# Fitting a minibinder to a mixed surface on an aryl-sulfate sulfotransferase

This site poses a problem of mixed chemistry: leucines and a phenylalanine, which favor burial, lie beside charged side chains that need water or a polar partner. An 80-residue minibinder has to accommodate both. The target is an aryl-sulfate sulfotransferase from Alphaproteobacteria, possibly a single domain of it.

Target: MIRKHSISLHGHRTSFSLEDAFWQEIRTIADHRQMPIASLIAEIDSNRRPDCNLSSALRLYVLDWLKGTLAS

Starting binder: MSIIARFIRIFARLERRNGRRGREAIEIIERYAGSIEKLLEAFRRFFLRLEEENEEDEEESEFFTAILSFLKAFRRLQNA

Modelled complex:
Amino acid sequence: MIRKHSISLHGHRTSFSLEDAFWQEIRTIADHRQMPIASLIAEIDSNRRPDCNLSSALRLYVLDWLKGTLAS
Amino acid sequence: MSIIARFIRIFARLERRNGRRGREAIEIIERYAGSIEKLLEAFRRFFLRLEEENEEDEEESEFFTAILSFLKAFRRLQNA
């Protein structure tokens, strides 16, 4: 299920839509990194390419996190 | 029933209206079934392609969710 989220980033309100499964992973990652979820999303937003919307950047971040946490 | 067989069936169901996206997902699974790292890399490229197509949010969302579920399930098996 996809849901709309609204948060304050860099002093202005930002909205995006994200599937529940990806949202839950973002929350889990923020907890693991011991940072507020808004701070994590701001970091992802600041690092995304201009042609990549925030929702897309969040999905890719989740995949990249999964890749980076592969056990060896 | 294996994780591979289960998700091939799921992706086959998702392809009923378009066909191409489901077939591509199945091909990725079949080709890279031996490596979670290659699966993640291939599905990352698939995500980028879906987003560039900019077609229907609901169908794309179903593919995104199914792919994430598959990768998490497959990763869990490698860590067991």

Every structure and binding change here is a computational prediction, not an observation. Edits are always to the binder, and each mutant is built on and compared with the incumbent, the best design so far.

## Helix 3 and its neighbors

Q: Is the mutant with R44->Y, F47->W, K72->H and R75->K predicted to be the better binder?

A: No, predicted far worse. In the incumbent, R44 and K72 form salt bridges with target D64 and E25, F47 lies against target F22, R59, L60 and L63, and R75 hydrogen-bonds to target T69. The mutant has no reliable docking, so which disruption matters is unknown.

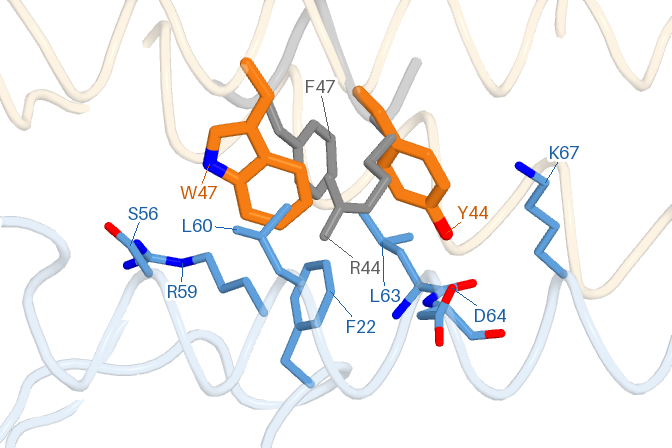
F47->W and R44->Y near target F22, L60, L63 and D64, with old side chains gray, new ones orange and target residues blue. Throughout, dashed lines are the polar contacts of just the one model drawn; the text counts only contacts that most of the models share.

Q: Gain, loss or no change from I36->V, E55->D and S61->A?

A: A predicted loss. Position 36 still meets target L70, and loop residue D55 only grazes the target. On helix 4, A61 rests against target I2 and E19 but lacks serine's hydrogen bond to E19, a possible cost in this setting.

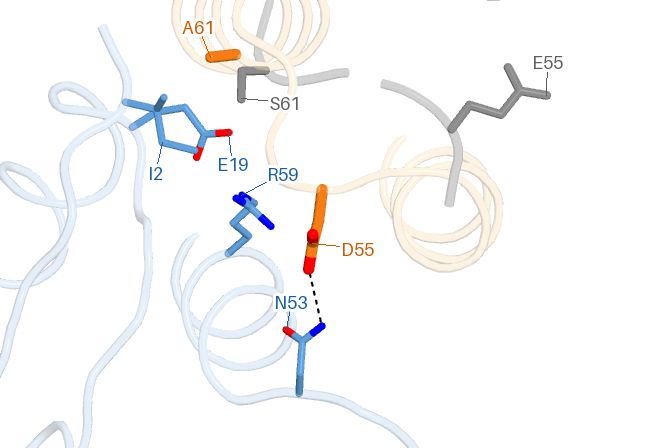
S61->A and E55->D with target I2, E19, N53 and R59.

Q: How do I36->M and S61->Y affect binding strength?

A: Predicted strength decreases. M36 keeps contact with target L70, though binder L40 and R75 lose theirs. Y61 reaches target I2 and E19 without the serine's hydrogen bond, so its added bulk brings no evident return.

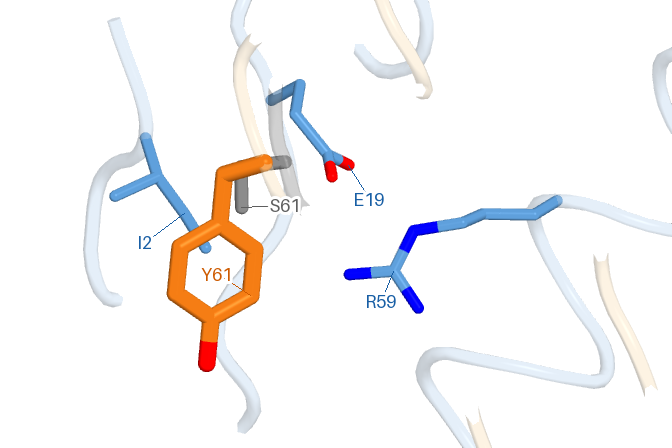
S61->Y with target I2, E19 and R59.

Q: Is the mutant with R44->D and T65->H predicted to bind better?

A: No, predicted far worse, with no dependable placement. T65 only brushes the target, whereas R44 pairs with target D64. Aspartate would set one negative charge against another, a plausible cause, although histidine may contribute.

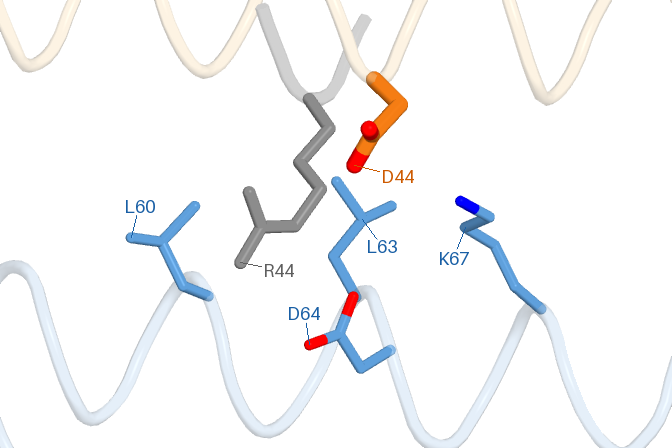
R44->D with target L60, L63, D64 and K67.

Q: Gain, loss or no change from I36->M, E37->I, F47->H and S61->R?

A: A large predicted loss, and the arrangement is uncertain. Binder I36 and E37 sit by target L70, and S61 bonds to target E19. Replacing F47 would put a smaller, polar ring against target F22, L60 and L63, which probably suits them poorly.

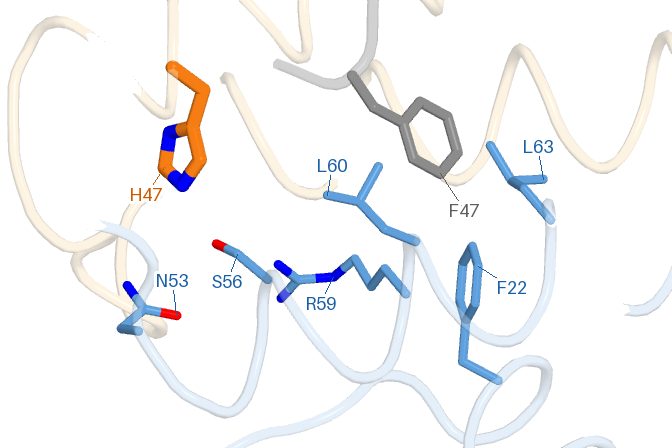
F47->H, overlaid on the incumbent's pose, with target F22, R59, L60 and L63.

## The flanks, from target L70 to E19

Q: What do L40->F, E51->N, T65->V and F74->V do to binding strength?

A: Predicted strength increases, and this mutant becomes the incumbent. F40 offers a broader surface to the same target residues, L66, K67 and L70. In the loop, N51 trades a salt bridge with target R59 for a hydrogen bond and keeps the bond to target S56. V65 settles against target E19 and A21, while V74 makes no lasting contact. Binder Q78 gains target A71 as R44 leaves target L60. Closer nonpolar packing may help, but no edit earns individual credit.

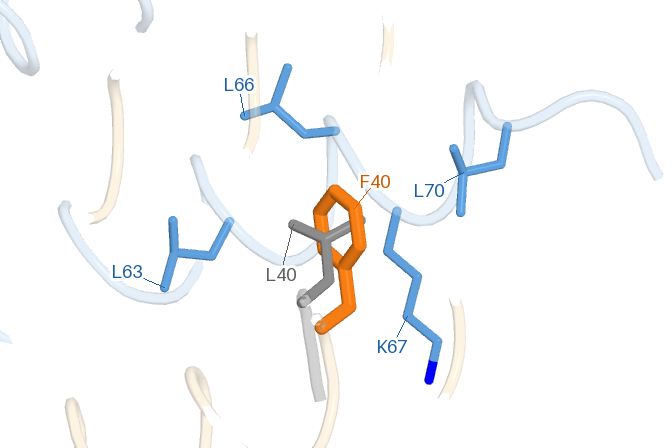
L40->F with target L63, L66, K67 and L70.

Q: Is the mutant with R44->I, F47->L, E56->S and S61->D predicted to be the better binder?

A: No, predicted far worse, without a trustworthy pose. Isoleucine cannot pair with target D64, leucine offers less surface than F47, and D61 would bring an acid toward target E19. The replaced loop residue E56 only skims target S17.

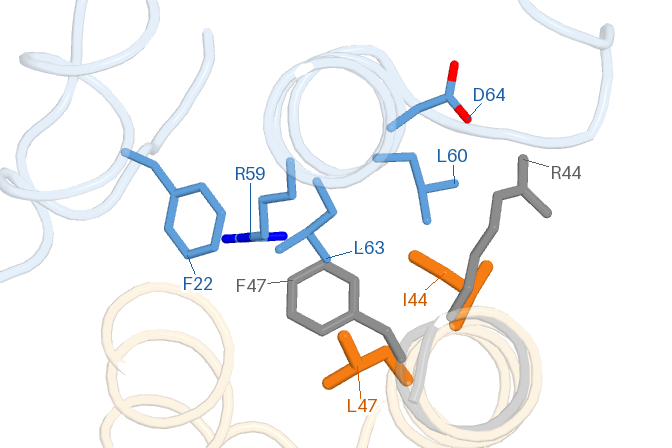
F47->L and R44->I with target F22, L60, L63 and D64.

Q: Gain, loss or no change from F40->W, E56->D, L68->N and Q78->L?

A: A large predicted loss, with no clear docking. F40 and Q78 normally meet the area around target L70, and L68 covers target A21 and F22. Polar asparagine seems a poor cover for that nonpolar pair, though the other edits cloud the explanation.

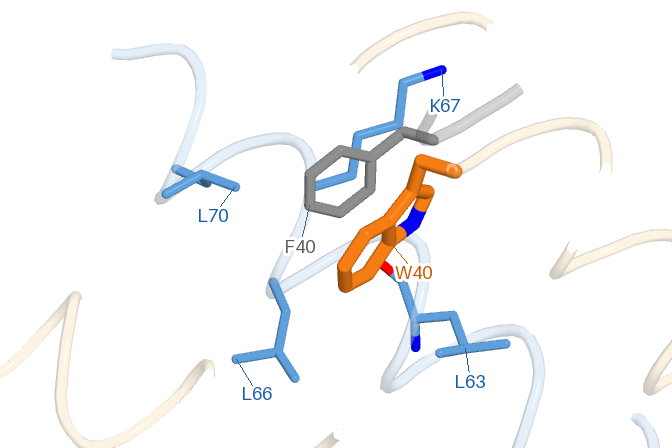
F40->W with target L63, L66, K67 and L70.

Q: What is the impact of I36->D, F40->W and R75->N on binding strength?

A: Predicted strength decreases. W40 retains target L66, K67 and L70, so tryptophan can be accommodated. However, D36 leaves target L70, and the shorter N75 loses the hydrogen bond to target T69. Binder N51 also loses its bond to target S56, and K72 and Q78 lose packing.

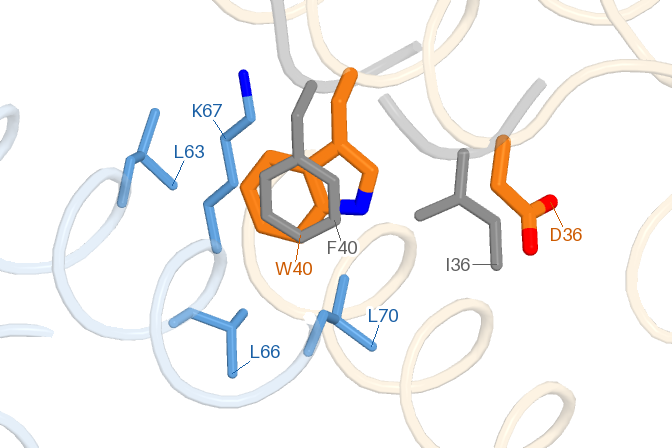
F40->W and I36->D with target L66, K67 and L70.

Q: Is the mutant with E56->M, F64->I, K72->R and R75->E predicted to bind better?

A: No, predicted worse. M56 makes only glancing contact, I64 exchanges target R59 for E19 while keeping F22, and R72 preserves the salt bridge to target E25. E75 shifts from target L70 to L66 and loses the bond to target T69, which may outweigh new packing by binder R44 and V65.

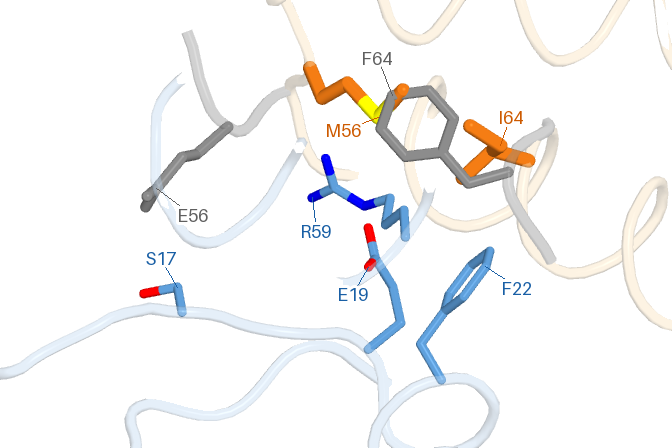
F64->I and E56->M with target S17, E19, F22 and R59.

Q: Gain, loss or no change from F40->Y, V65->N and Q78->E?

A: A predicted loss. Y40 keeps phenylalanine's partners, but N65 gives up target A21, and E78 loses target A71 and scarcely reaches L70. All three edits add polarity, which may suit these largely nonpolar spots poorly.

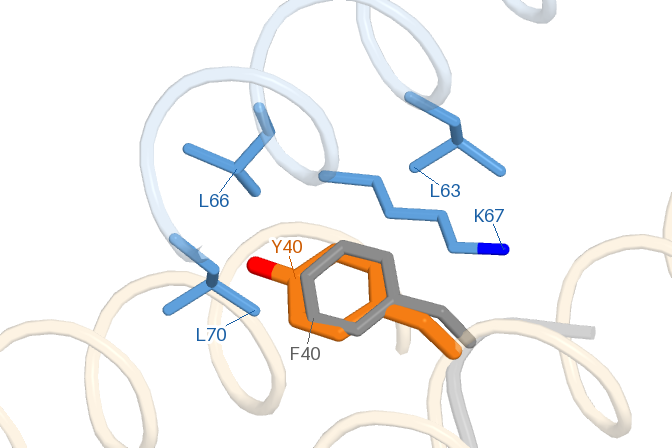
F40->Y with target L63, L66, K67 and L70.

## Helix 4 across target F22

Q: How do E56->R, S61->T, L68->I and Q78->R affect binding strength?

A: Predicted strength decreases sharply, and the pose is unresolved. Arginines replace residues near target S17 and L70. T61 and I68 add branching close to the backbone, which could disturb helix 4 where it meets target E19, A21 and F22.

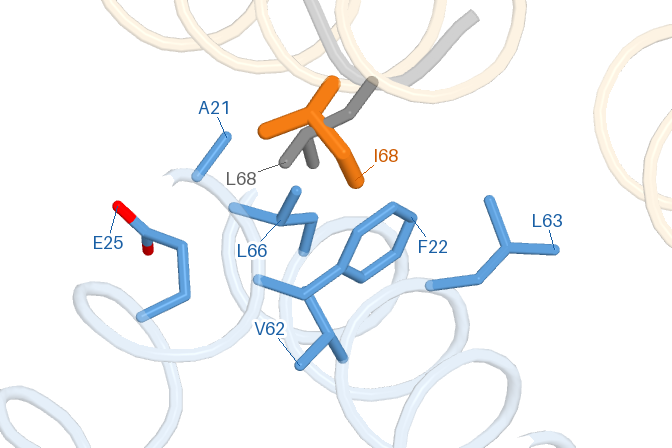
L68->I with target A21, F22, E25 and L66.

Q: Is the mutant with S61->A and L68->F predicted to be the better binder?

A: No, predicted far worse. A61 again exchanges the hydrogen bond to target E19 for packing. F68 keeps target F22, leaves A21 and spreads toward E25, V62 and L66, while binder K72 stops packing against target E25. The ring may crowd its neighbors, so wider contact need not mean a better fit.

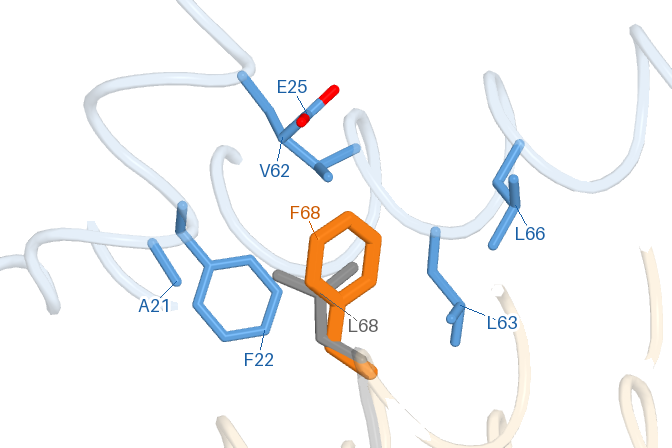
L68->F with target A21, F22, E25, V62 and L66.

Q: Gain, loss or no change from I36->E, E41->D, E56->D and L68->R?

A: A large predicted loss, with no credible placement. Positions 36 and 56 are peripheral in the incumbent, but shortening E41 could strain its salt bridge with target K67. R68 would also put a charge over target A21 and F22, where burial is likely costly.

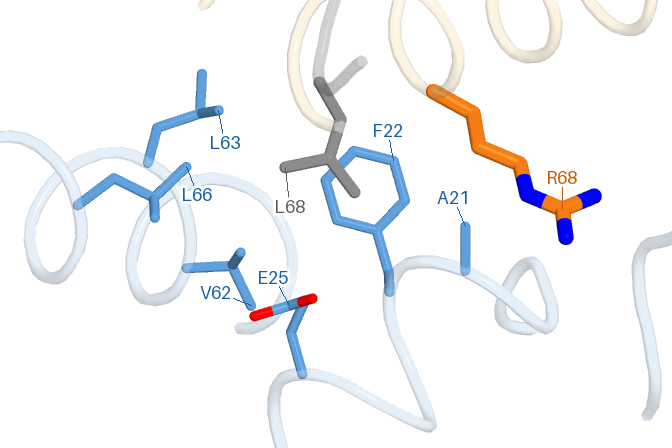
L68->R, overlaid on the incumbent's pose, with target A21, F22, E25 and L66.

Q: What do F64->Y and K72->V do to binding strength?

A: Predicted strength decreases. Y64 keeps target F22 and R59, and binder R44 regains target L60. V72 holds target L66 but loses both packing and salt bridge with target E25, perhaps because it is too short.

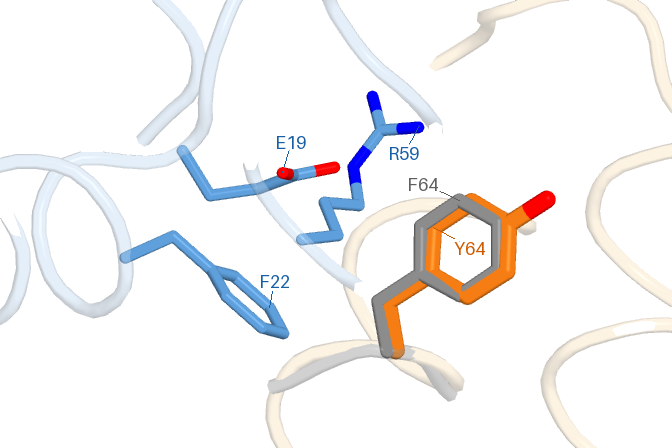
F64->Y with target E19, F22 and R59.

Q: Is the mutant with F64->N and K72->M predicted to bind better?

A: Yes, predicted better, and it becomes the incumbent. N64 gives up target F22 and R59 and hydrogen-bonds to target E19, as binder S61 stops doing so. M72 forms no salt bridge but spans target E25 and L66, suggesting that reach matters more than charge here. Binder N51 and N79 gain bonds to the backbone of target D51 and T69, respectively, while Q78 loses target A71. The two edits' contributions cannot be separated.

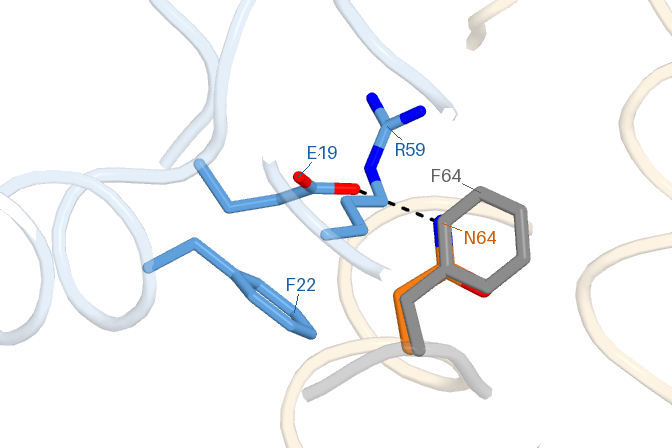
F64->N with target E19, F22 and R59.

Q: Gain, loss or no change from R44->K, S61->M and L68->S?

A: A large predicted loss, and docking is unreliable. Lysine keeps the charge facing target D64 but lacks arginine's broad bonding head. M61 adds bulk near target I2 and E19, and S68 would probably leave target A21 and F22 poorly covered.

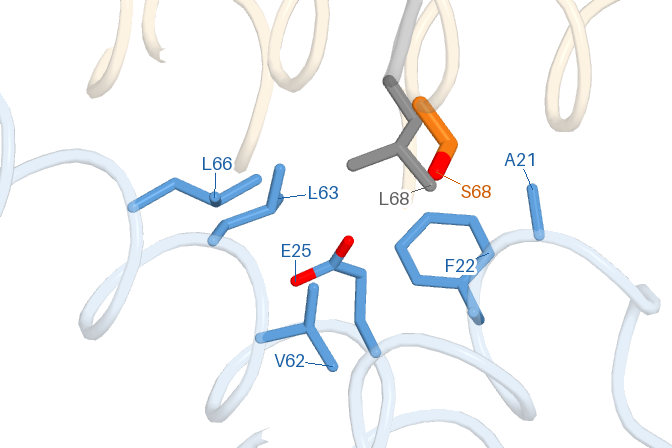
L68->S with target A21, F22, E25 and L66.

## The loop and the binder's body

Q: What is the impact of F7->L, I29->A, R49->G and N51->S on binding strength?

A: Predicted strength decreases sharply. N51 hydrogen-bonds to target S56 and the backbone of target D51 and N53, whereas S51 only grazes S56. The other edited positions make no lasting target contact, but smaller residues could loosen the binder's fold or loop.

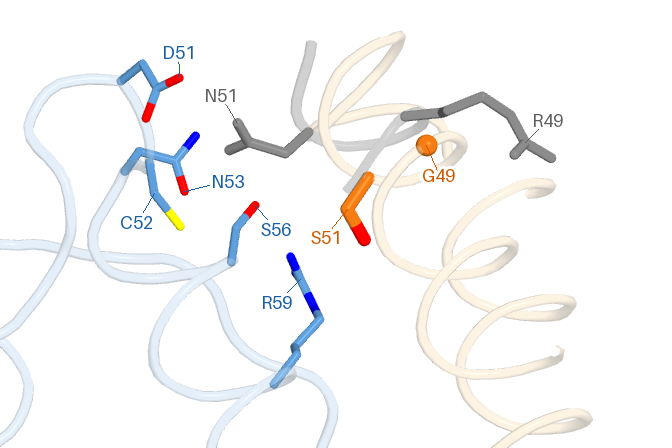
N51->S and R49->G with target D51, N53, S56 and R59.

Q: Is the mutant with E15->Q, E52->D and S61->A predicted to be the better binder?

A: Yes, predicted better, and it becomes the incumbent. Q15 stays off the interface, D52 brushes target N53, and A61 sits against target I2 and E19. Binder E55 gains a hydrogen bond to target N53, while N51 loses its bond to target D51. Unlike in the earlier alanine mutants, serine has no bond to forfeit, since binder N64 now partners target E19. That may explain the difference, though the accompanying edits differ too.

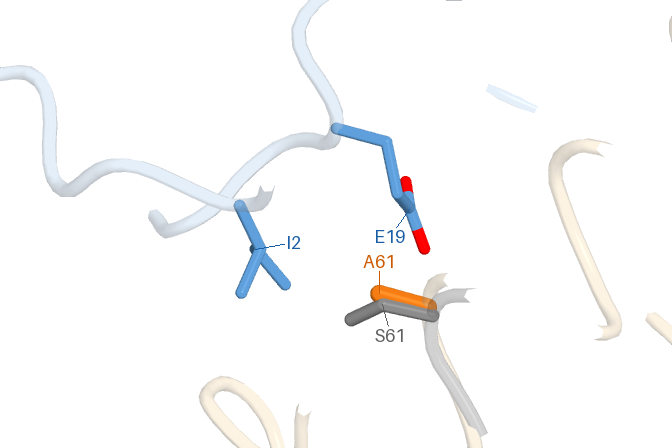
S61->A with target I2 and E19.

## What this target wants

This last incumbent is the best design overall, with a confidently modelled interface and far better predicted binding than the start. It carries E15->Q, L40->F, E51->N, E52->D, S61->A, F64->N, T65->V, K72->M and F74->V.

Final binder: MSIIARFIRIFARLQRRNGRRGREAIEIIERYAGSIEKLFEAFRRFFLRLNDENEEDEEEAEFNVAILSFLMAVRRLQNA

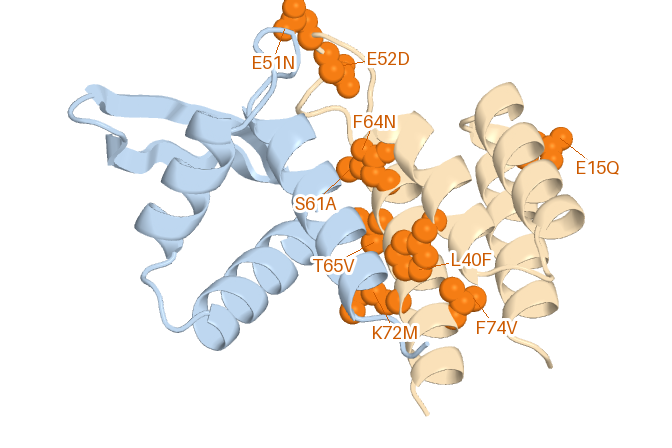
The whole final complex, with the target pale blue, the binder pale orange and side chains that differ from the start as orange spheres.

The predictions favor a nonpolar center: binder F47 against target F22, L60 and L63, and L68 over target A21 and F22. Beside it, binder R44 pairs with target D64. Every mutant altering position 44, 47 or 68 is predicted far worse, although each carries other edits too.

Toward target L66 and L70, they favor phenylalanine at binder position 40, a long nonpolar side chain at 72, and R75 bonding to target T69. Binder E41 pairs with target K67, while Q78 and N79 bond to the target's backbone. Around target E19, they favor a hydrogen-bond donor at binder position 64, flanked by small nonpolar residues at 61 and 65. The favored loop has asparagine at 51, though its contacts vary between models, with E55 and E56 bonding to target N53 and S17.

The changes to avoid, on these predictions, are acids facing the target's acids, polar or reshaped side chains in the nonpolar center, bulk at binder position 61, and removal of a hydrogen bond that no neighbor replaces.